Client: The target is a bacterial phage XkdN-like protein, possibly just one domain of it: MLFEDEKDYIMRMVKEMVRVFFSLMLGKKYVSVELEDKNKYKVSGKPLKELLIMADNGEINEAENVVLSDIDYSNKNEVAAAALFYQYLSEKNDDFLMENNYSKEEVLDGIKQIIEKSGYSDLANIDGIL

The starting binder is a nanobody: QVQLVESGGGSVQAGGSLRLSCAASGNISNIWLYGWFRQGPGKEREGVASIIPSSGSTYYTDSVKGRFTISQDNAKNTIYLQMNSLKPEDTAMYFCAGILDDEYSGDKDDGPDYWGRGTQVTVSS

In silico complex, binder last:
Amino acid sequence: MLFEDEKDYIMRMVKEMVRVFFSLMLGKKYVSVELEDKNKYKVSGKPLKELLIMADNGEINEAENVVLSDIDYSNKNEVAAAALFYQYLSEKNDDFLMENNYSKEEVLDGIKQIIEKSGYSDLANIDGIL
Amino acid sequence: QVQLVESGGGSVQAGGSLRLSCAASGNISNIWLYGWFRQGPGKEREGVASIIPSSGSTYYTDSVKGRFTISQDNAKNTIYLQMNSLKPEDTAMYFCAGILDDEYSGDKDDGPDYWGRGTQVTVSS
């Protein structure tokens, strides 16, 4: 019996939250952060790609602070970029996050905050997804 | 190959109710999500409610939660939007949309795969 991705509950929840969120807010089909064209996204004055590189270098809290610093919640591109940032973090190894003073729980809290502030509090409720 | 046809729009005074219908036909078995979207004059189109047909899960924007109810009738292949306690700011063209459960990944980002033509809802004070 093979259970490939069922062990990472938070990653699966974040992926489903982002998928529904992109559908409602953007009217957009979404599959995964790996397959999105990250070059077209900016948030708080920074390209998404730069923020993901910061996170890969272990500057996770620093990247998050930049993302959250000046989000225009009326700008769908910025909100989408923030959501992609959190999905990207959700796919990191738990040990990598913890070594850099972060956690999967903080990823979930962050994406919920983005969704709530975008006017979709119903979707931010994990129980509503399950 | 999917056709979505909205009906039920009209004019109503604030506080009133309307029920929109979206009749779906064609090869609808792969629709992962139905959504209701609206666009007011000079505004961007926004999603207001969605339903995942396979699970029955529903989601709403904060501005309509508690006033609008999305539902489905699988025997008629119809999605409904019951709109209660209508406000002037609900005035918009309302569109039904369908998103395929598409195995494709990559750069596809054109939005919903299918749209209806829309039905006008006008709420006067």

How does it sit on the target?

Consultant: Every complex here is a computed model, and every binding outcome a prediction rather than a measurement. Numbering runs sequentially along each chain, not by an antibody scheme.

The binder's CDR1, CDR2 and framework cover a largely helical surface that includes target Val20, Leu24, Leu123 and Ile129. Binder residues 60 to 62 and Lys65 meet target Gly119 through Asp122. In CDR3, Asp101 forms a salt bridge with target Arg19, while Asp102 and Asp113 pair with target Lys29.

Client: What happens when the binder takes Trp32 to Ser, Tyr59 to Trp and Ser105 to Met?

Consultant: Predicted binding is weaker, so the starting design stays. Trp59 reaches target Asp122 and Ile126 but leaves Val20, and Met105 meets target Ser32. The binder's own Ser32 hydrogen-bonds to target Arg19, where tryptophan had covered both Arg19 and Val20. Losing that cover may outweigh the additions.

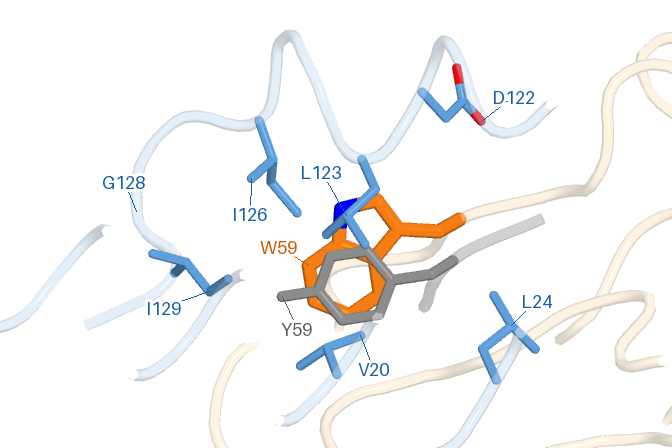
Tyr59 to Trp near target Val20, Leu123 and Ile126, with the old side chain gray, the new one orange and target residues blue. These views use one predicted model apiece and draw its polar contacts as dashes; only those that persist from model to model count as bonds in the text.

Client: And Ser55 to Leu, Ser57 to Trp and Tyr59 to Pro?

Consultant: A predicted gain, making this the best design so far. Neither serine had a steady contact. Now Leu55 rests on target Leu130, and Trp57 on target Leu123, Ile126 and Ile129. Pro59 keeps only target Leu123, while binder Ile52 takes over contact with target Val20. Together, the mutations probably bury this hydrophobic patch better.

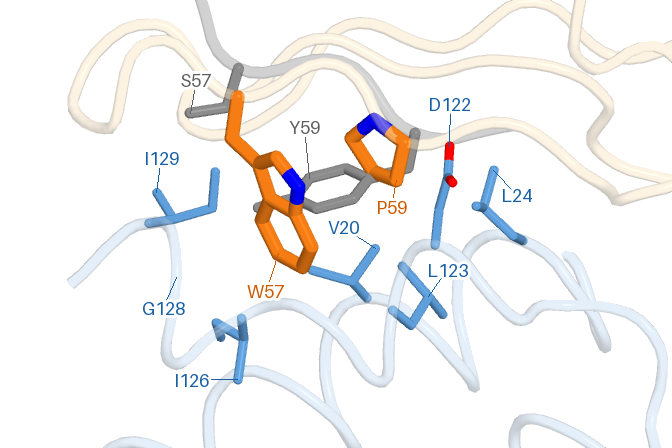
Tyr59 to Pro and Ser57 to Trp beside target Leu123, Ile126 and Ile129.

Client: What about Trp57 to Ser, Pro59 to Tyr and Gly111 to Glu?

Consultant: That is expected to reduce affinity. Ser57 gives up the tryptophan's contacts, and Tyr59 regains target Val20 as binder Ile52 loses it. Glu111, like the glycine, only grazes the target. Uncovering the patch is the likely cost.

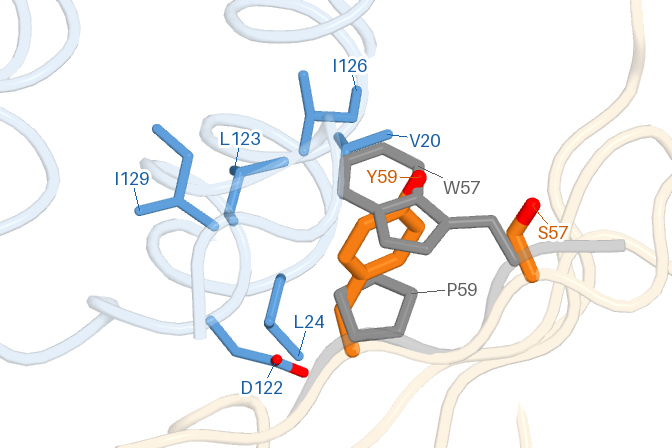
Pro59 to Tyr and Trp57 to Ser near target Val20, Leu123 and Ile129.

Client: Leu55 to Ser, Trp57 to Ser and Gly106 to Asn?

Consultant: This variant is predicted to bind more weakly. Both serines merely brush the target's C-terminal end. Asn106 adds a hydrogen bond to target Lys29, and binder Asp102 a salt bridge to target Arg19, but these apparently cannot replace the hydrophobic packing.

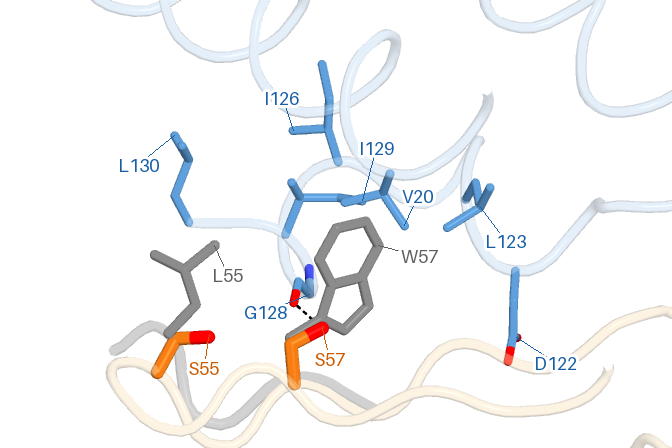
Trp57 to Ser and Leu55 to Ser by target Ile126, Ile129 and Leu130.

Client: How do Tyr104 to Val, Ser105 to Tyr and Asp110 to Gly fare?

Consultant: They are expected to enhance affinity, and all three carry forward. Tyr105 lies against target Leu35, whereas serine hardly reached the target. Val104 and Gly110 make only glancing contacts. The added packing may help, as may glycine's backbone freedom, but their effects aren't separated.

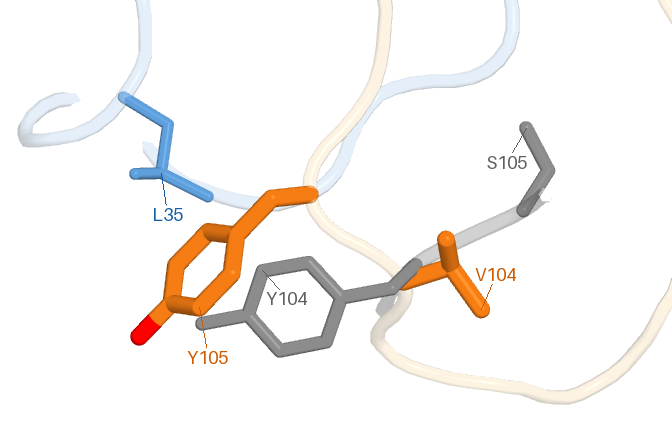
Ser105 to Tyr and Tyr104 to Val with target Leu35, the old binder overlaid on the new pose.

Client: What does Asp101 to Met do alone?

Consultant: It brings a large predicted loss. Aspartate paired with target Arg19, which neutral methionine cannot do. The variant has no reliable pose, so blaming that salt bridge is an inference.

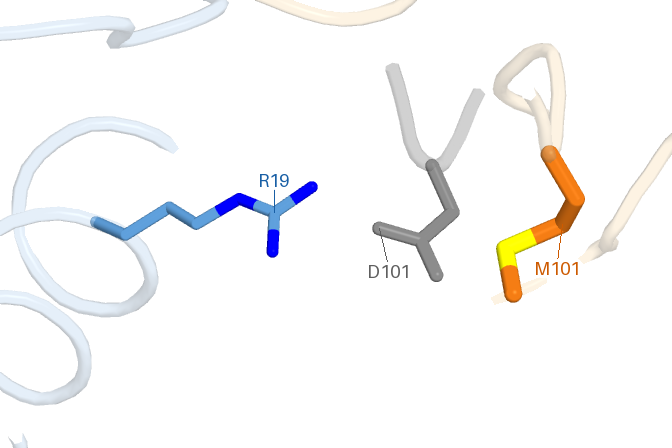
Asp101 to Met beside target Arg19, with the variant overlaid on the earlier design's pose.

Client: Pro59 to Tyr, Gly110 to Asp and Gly111 to Glu?

Consultant: Predicted binding is much weaker. Tyr59 adds target Val20 and Ile126 to its contacts, yet binder Ile52 and Leu55 lose their packing. The new acids only skim the target's lysines. Tyrosine may disturb CDR2, or replacing the glycines may strain CDR3.

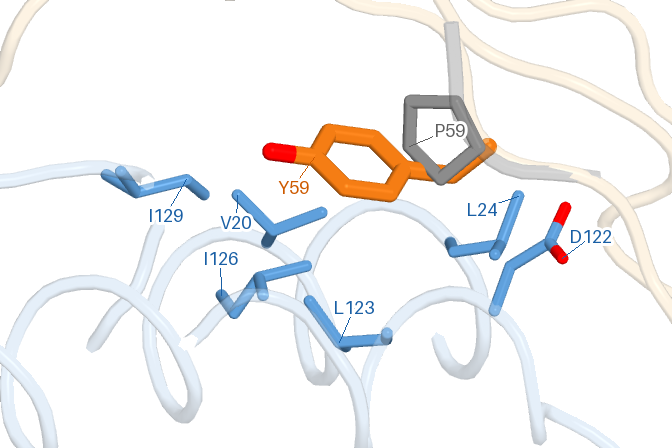
Pro59 to Tyr among target Val20, Leu123 and Ile126.

Client: And Asp101 to His, Glu103 to Met and Gly110 to Ala?

Consultant: This is expected to be a far weaker binder. His101 loses the salt bridge to target Arg19, Met103 leaves target Val31, and Ala110 stays peripheral. Binder Ile99 and Asp102 also release target Lys29. Lost charge pairing plausibly contributes.

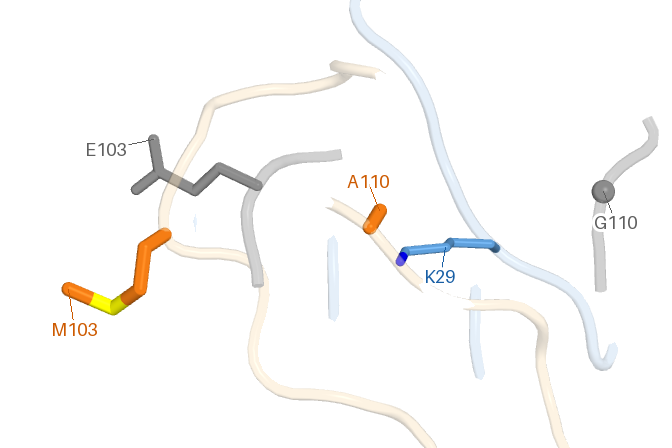
Gly110 to Ala and Glu103 to Met with target Lys29, the old binder overlaid on the new pose.

Client: What about Asp113 to Asn?

Consultant: The predicted loss is large. Aspartate lay against target Lys29 in a salt bridge, while asparagine holds no steady contact. Binder Asp109 moves onto that lysine, but Ile99 and Asp102 leave it, and Tyr105 loses target Leu35. Since the side chain's size hardly changes, its charge seems to anchor CDR3.

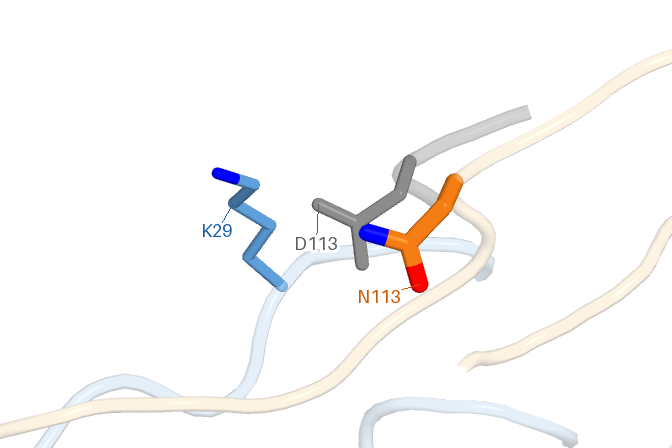
Asp113 to Asn beside target Lys29.

Client: Trp57 to Leu, Lys108 to Asn and Gly110 to Asn?

Consultant: Predicted binding is weaker. Leu57 keeps target Ile126 and Ile129 but misses Val20 and Leu123, both reached by tryptophan in the best design so far. The asparagines remain at the fringe. Leucine is hydrophobic but may be too small to span the patch.

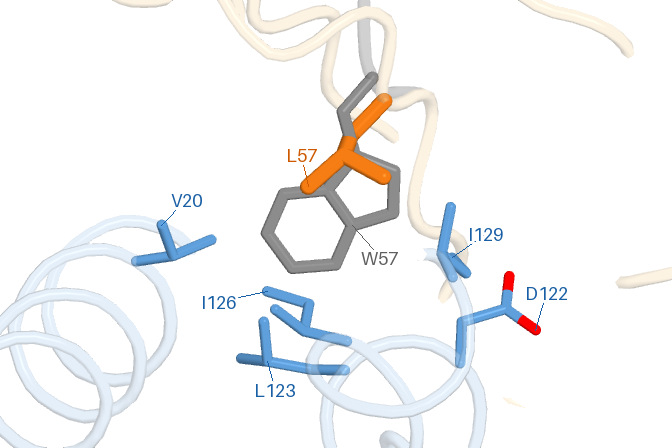
Trp57 to Leu near target Val20, Leu123, Ile126 and Ile129.

Client: How about Leu33 to Phe?

Consultant: It is predicted to bind more tightly and becomes the best design so far. Leucine scarcely reached the target, whereas phenylalanine sits against target Ser23 and Leu24. Binder Gly47 and Thr61 also gain hydrogen bonds to target Tyr120 and Gly119. The larger ring probably fills spare space.

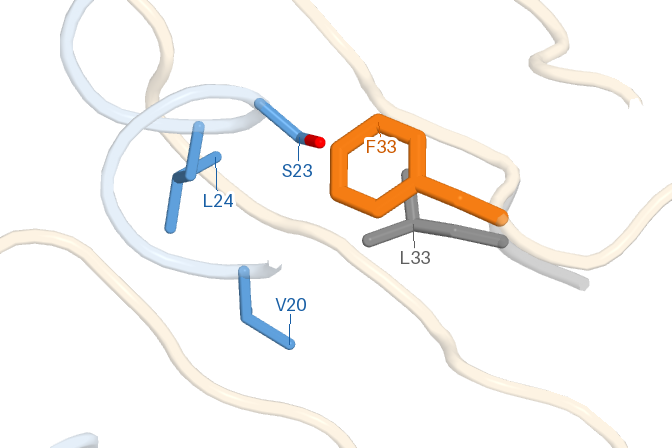
Leu33 to Phe beside target Val20, Ser23 and Leu24.

Client: Leu55 to Ala, Pro59 to Gln and Asp113 to Asn?

Consultant: These are expected to reduce affinity sharply. The pose shifts, with Ala55 losing target Ile129 and Leu130, and Gln59 trading target Leu123 for Leu24 and Asp122. Asn113 again loses target Lys29. That mutation was costly alone and could explain much of this.

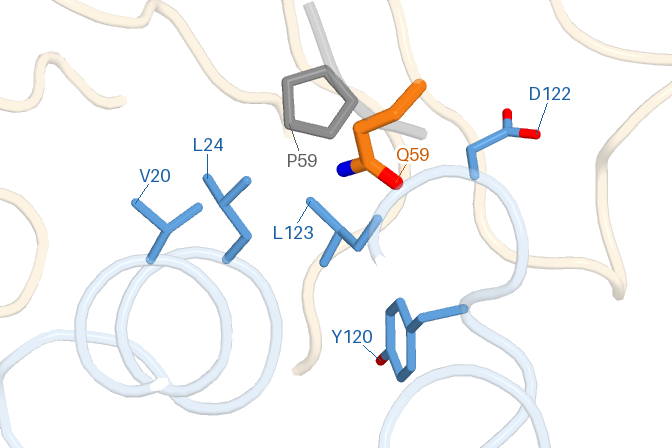
Pro59 to Gln near target Leu24, Asp122 and Leu123.

Client: What does Pro53 to Ala do?

Consultant: Predicted binding is essentially unchanged, and proline stays. Neither residue steadily contacts the target, which may explain the tolerance.

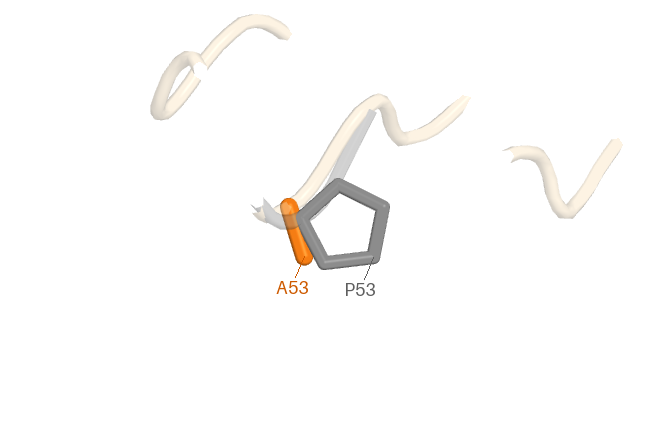
Pro53 to Ala, with no target residue close enough to draw.

Client: Trp57 to Asn, Asp102 to Pro and Glu103 to Leu?

Consultant: A large predicted loss follows. No dependable pose emerges, so the new contacts are unknown. Glu103 was marginal, but Trp57 covered the hydrophobic patch and Asp102 paired with target Lys29. Removing either could matter.

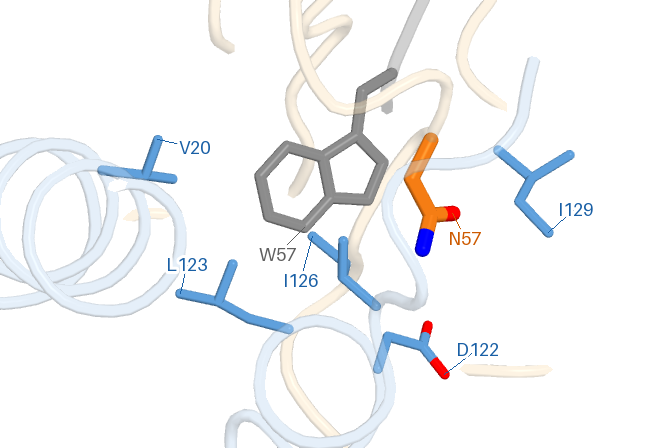
Trp57 to Asn with target Val20, Leu123, Ile126 and Ile129.

Client: And Ile99 to Tyr?

Consultant: It is predicted to bind far more weakly. Isoleucine fits against target Ser23 and Lys29. Tyrosine may be too bulky there, though its pose is too uncertain to confirm that.

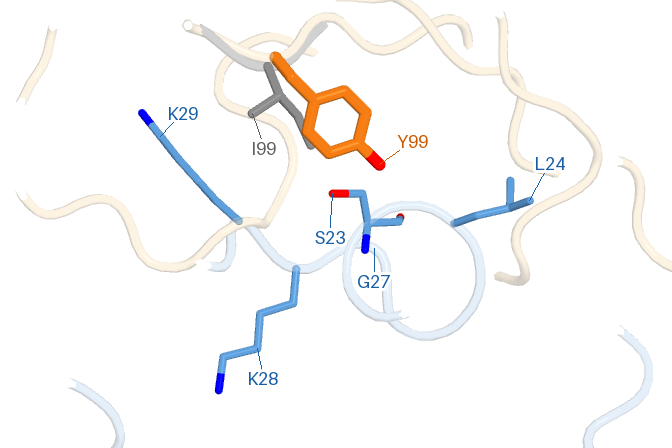
Ile99 to Tyr near target Ser23 and Lys29, with the variant overlaid on the earlier design's pose.

Client: What about Ile52 to Phe?

Consultant: Predicted binding is much weaker. Either residue touches target Val20, but binder Trp57 now loses that valine, and Leu55 loses target Ile129. Binder Glu103 pairs with target Arg19 while approaching the like-charged target Glu16. The ring may crowd its CDR2 neighbors.

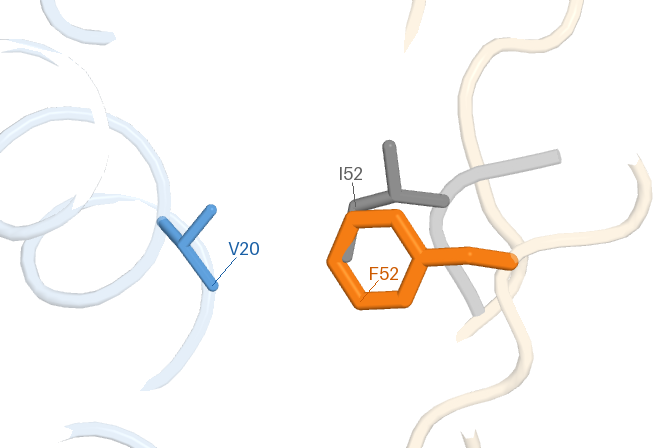
Ile52 to Phe beside target Val20.

Client: Ile99 to His, Asp101 to Gln and Gly106 to Gln?

Consultant: This variant is expected to be a much weaker binder. His99 hydrogen-bonds to target Ser23 but leaves Lys29, which Gln106 only brushes. The salt bridges from binder positions 101 and 102 both disappear, probably costing more than a hydrogen bond repays.

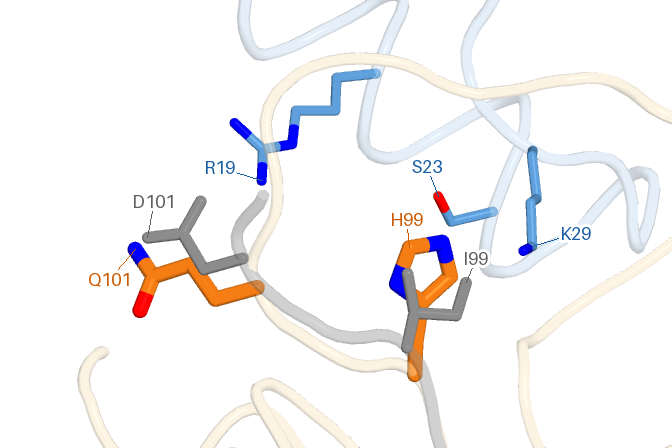
Ile99 to His and Asp101 to Gln with target Arg19, Ser23 and Lys29.

Client: Phe33 to Tyr, Pro59 to Ala and Gly110 to Ser?

Consultant: They give a large predicted loss. In a shifted pose, Tyr33 leaves target Ser23 and Leu24 for Val20 and a hydrogen bond to target Glu16. Ala59 slides from target Leu123 to Asp122, and the backbone bond of residue 110 moves from target Lys29 to Tyr30. Binder Trp32 loses target Arg19 and Val20. The tyrosine hydroxyl may favor this rearrangement, but no variant isolates it.

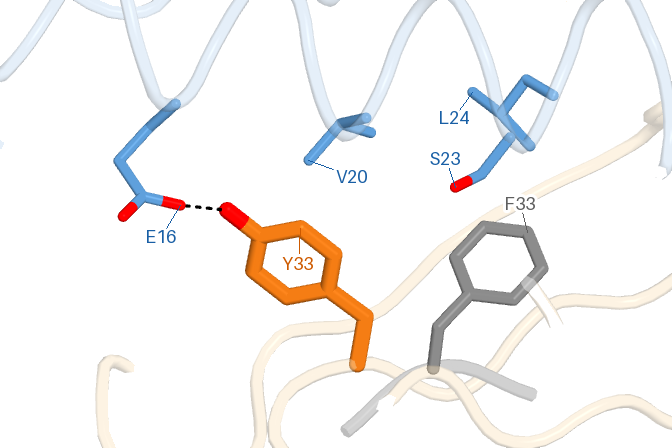
Phe33 to Tyr among target Glu16, Val20, Ser23 and Leu24.

Client: Which design comes out best overall?

Consultant: The one combining Leu33 to Phe, Ser55 to Leu, Ser57 to Trp, Tyr59 to Pro, Tyr104 to Val, Ser105 to Tyr and Asp110 to Gly. Its interface is confidently modeled, and its predicted binding is much stronger than the starting design's.

Its sequence is: QVQLVESGGGSVQAGGSLRLSCAASGNISNIWFYGWFRQGPGKEREGVASIIPSLGWTPYTDSVKGRFTISQDNAKNTIYLQMNSLKPEDTAMYFCAGILDDEVYGDKDGGPDYWGRGTQVTVSS

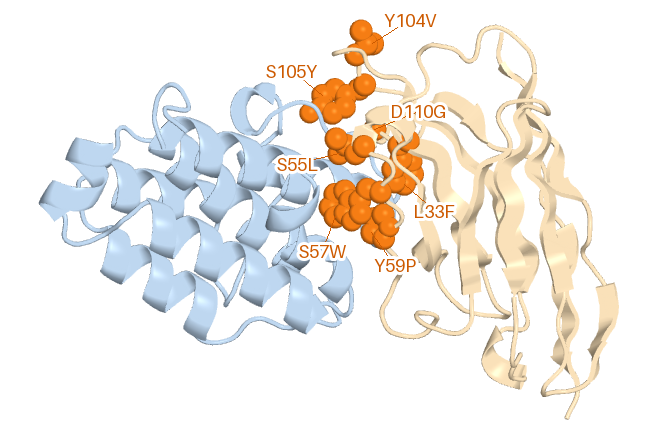
The final complex, with the target pale blue, the binder pale orange and side chains that differ from the start as orange spheres.

Client: So what does this target want from a binder?

Consultant: The predictions favor hydrophobic cover over target Val20, Leu24, Leu123, Ile126, Ile129 and Leu130. On the binder, that means aromatic Phe33, broad Trp57, aliphatic Ile52 and Leu55, and compact Pro59, although positions 55, 57 and 59 never change alone.

They also favor negative charges at binder Asp101 and Asp113, facing target Arg19 and Lys29, with likely support from binder Asp102. Binder Tyr105 and Gly110 extend the CDR3 interface, and the framework contacts around target Gly119 to Asp122 persist, untested by mutation.

They disfavor neutralizing those aspartates, shrinking Trp57, or replacing the binder's Ile52 or Ile99 with rings. Extra bulk appears useful where a side chain falls short of the target, and costly where the fit is already close.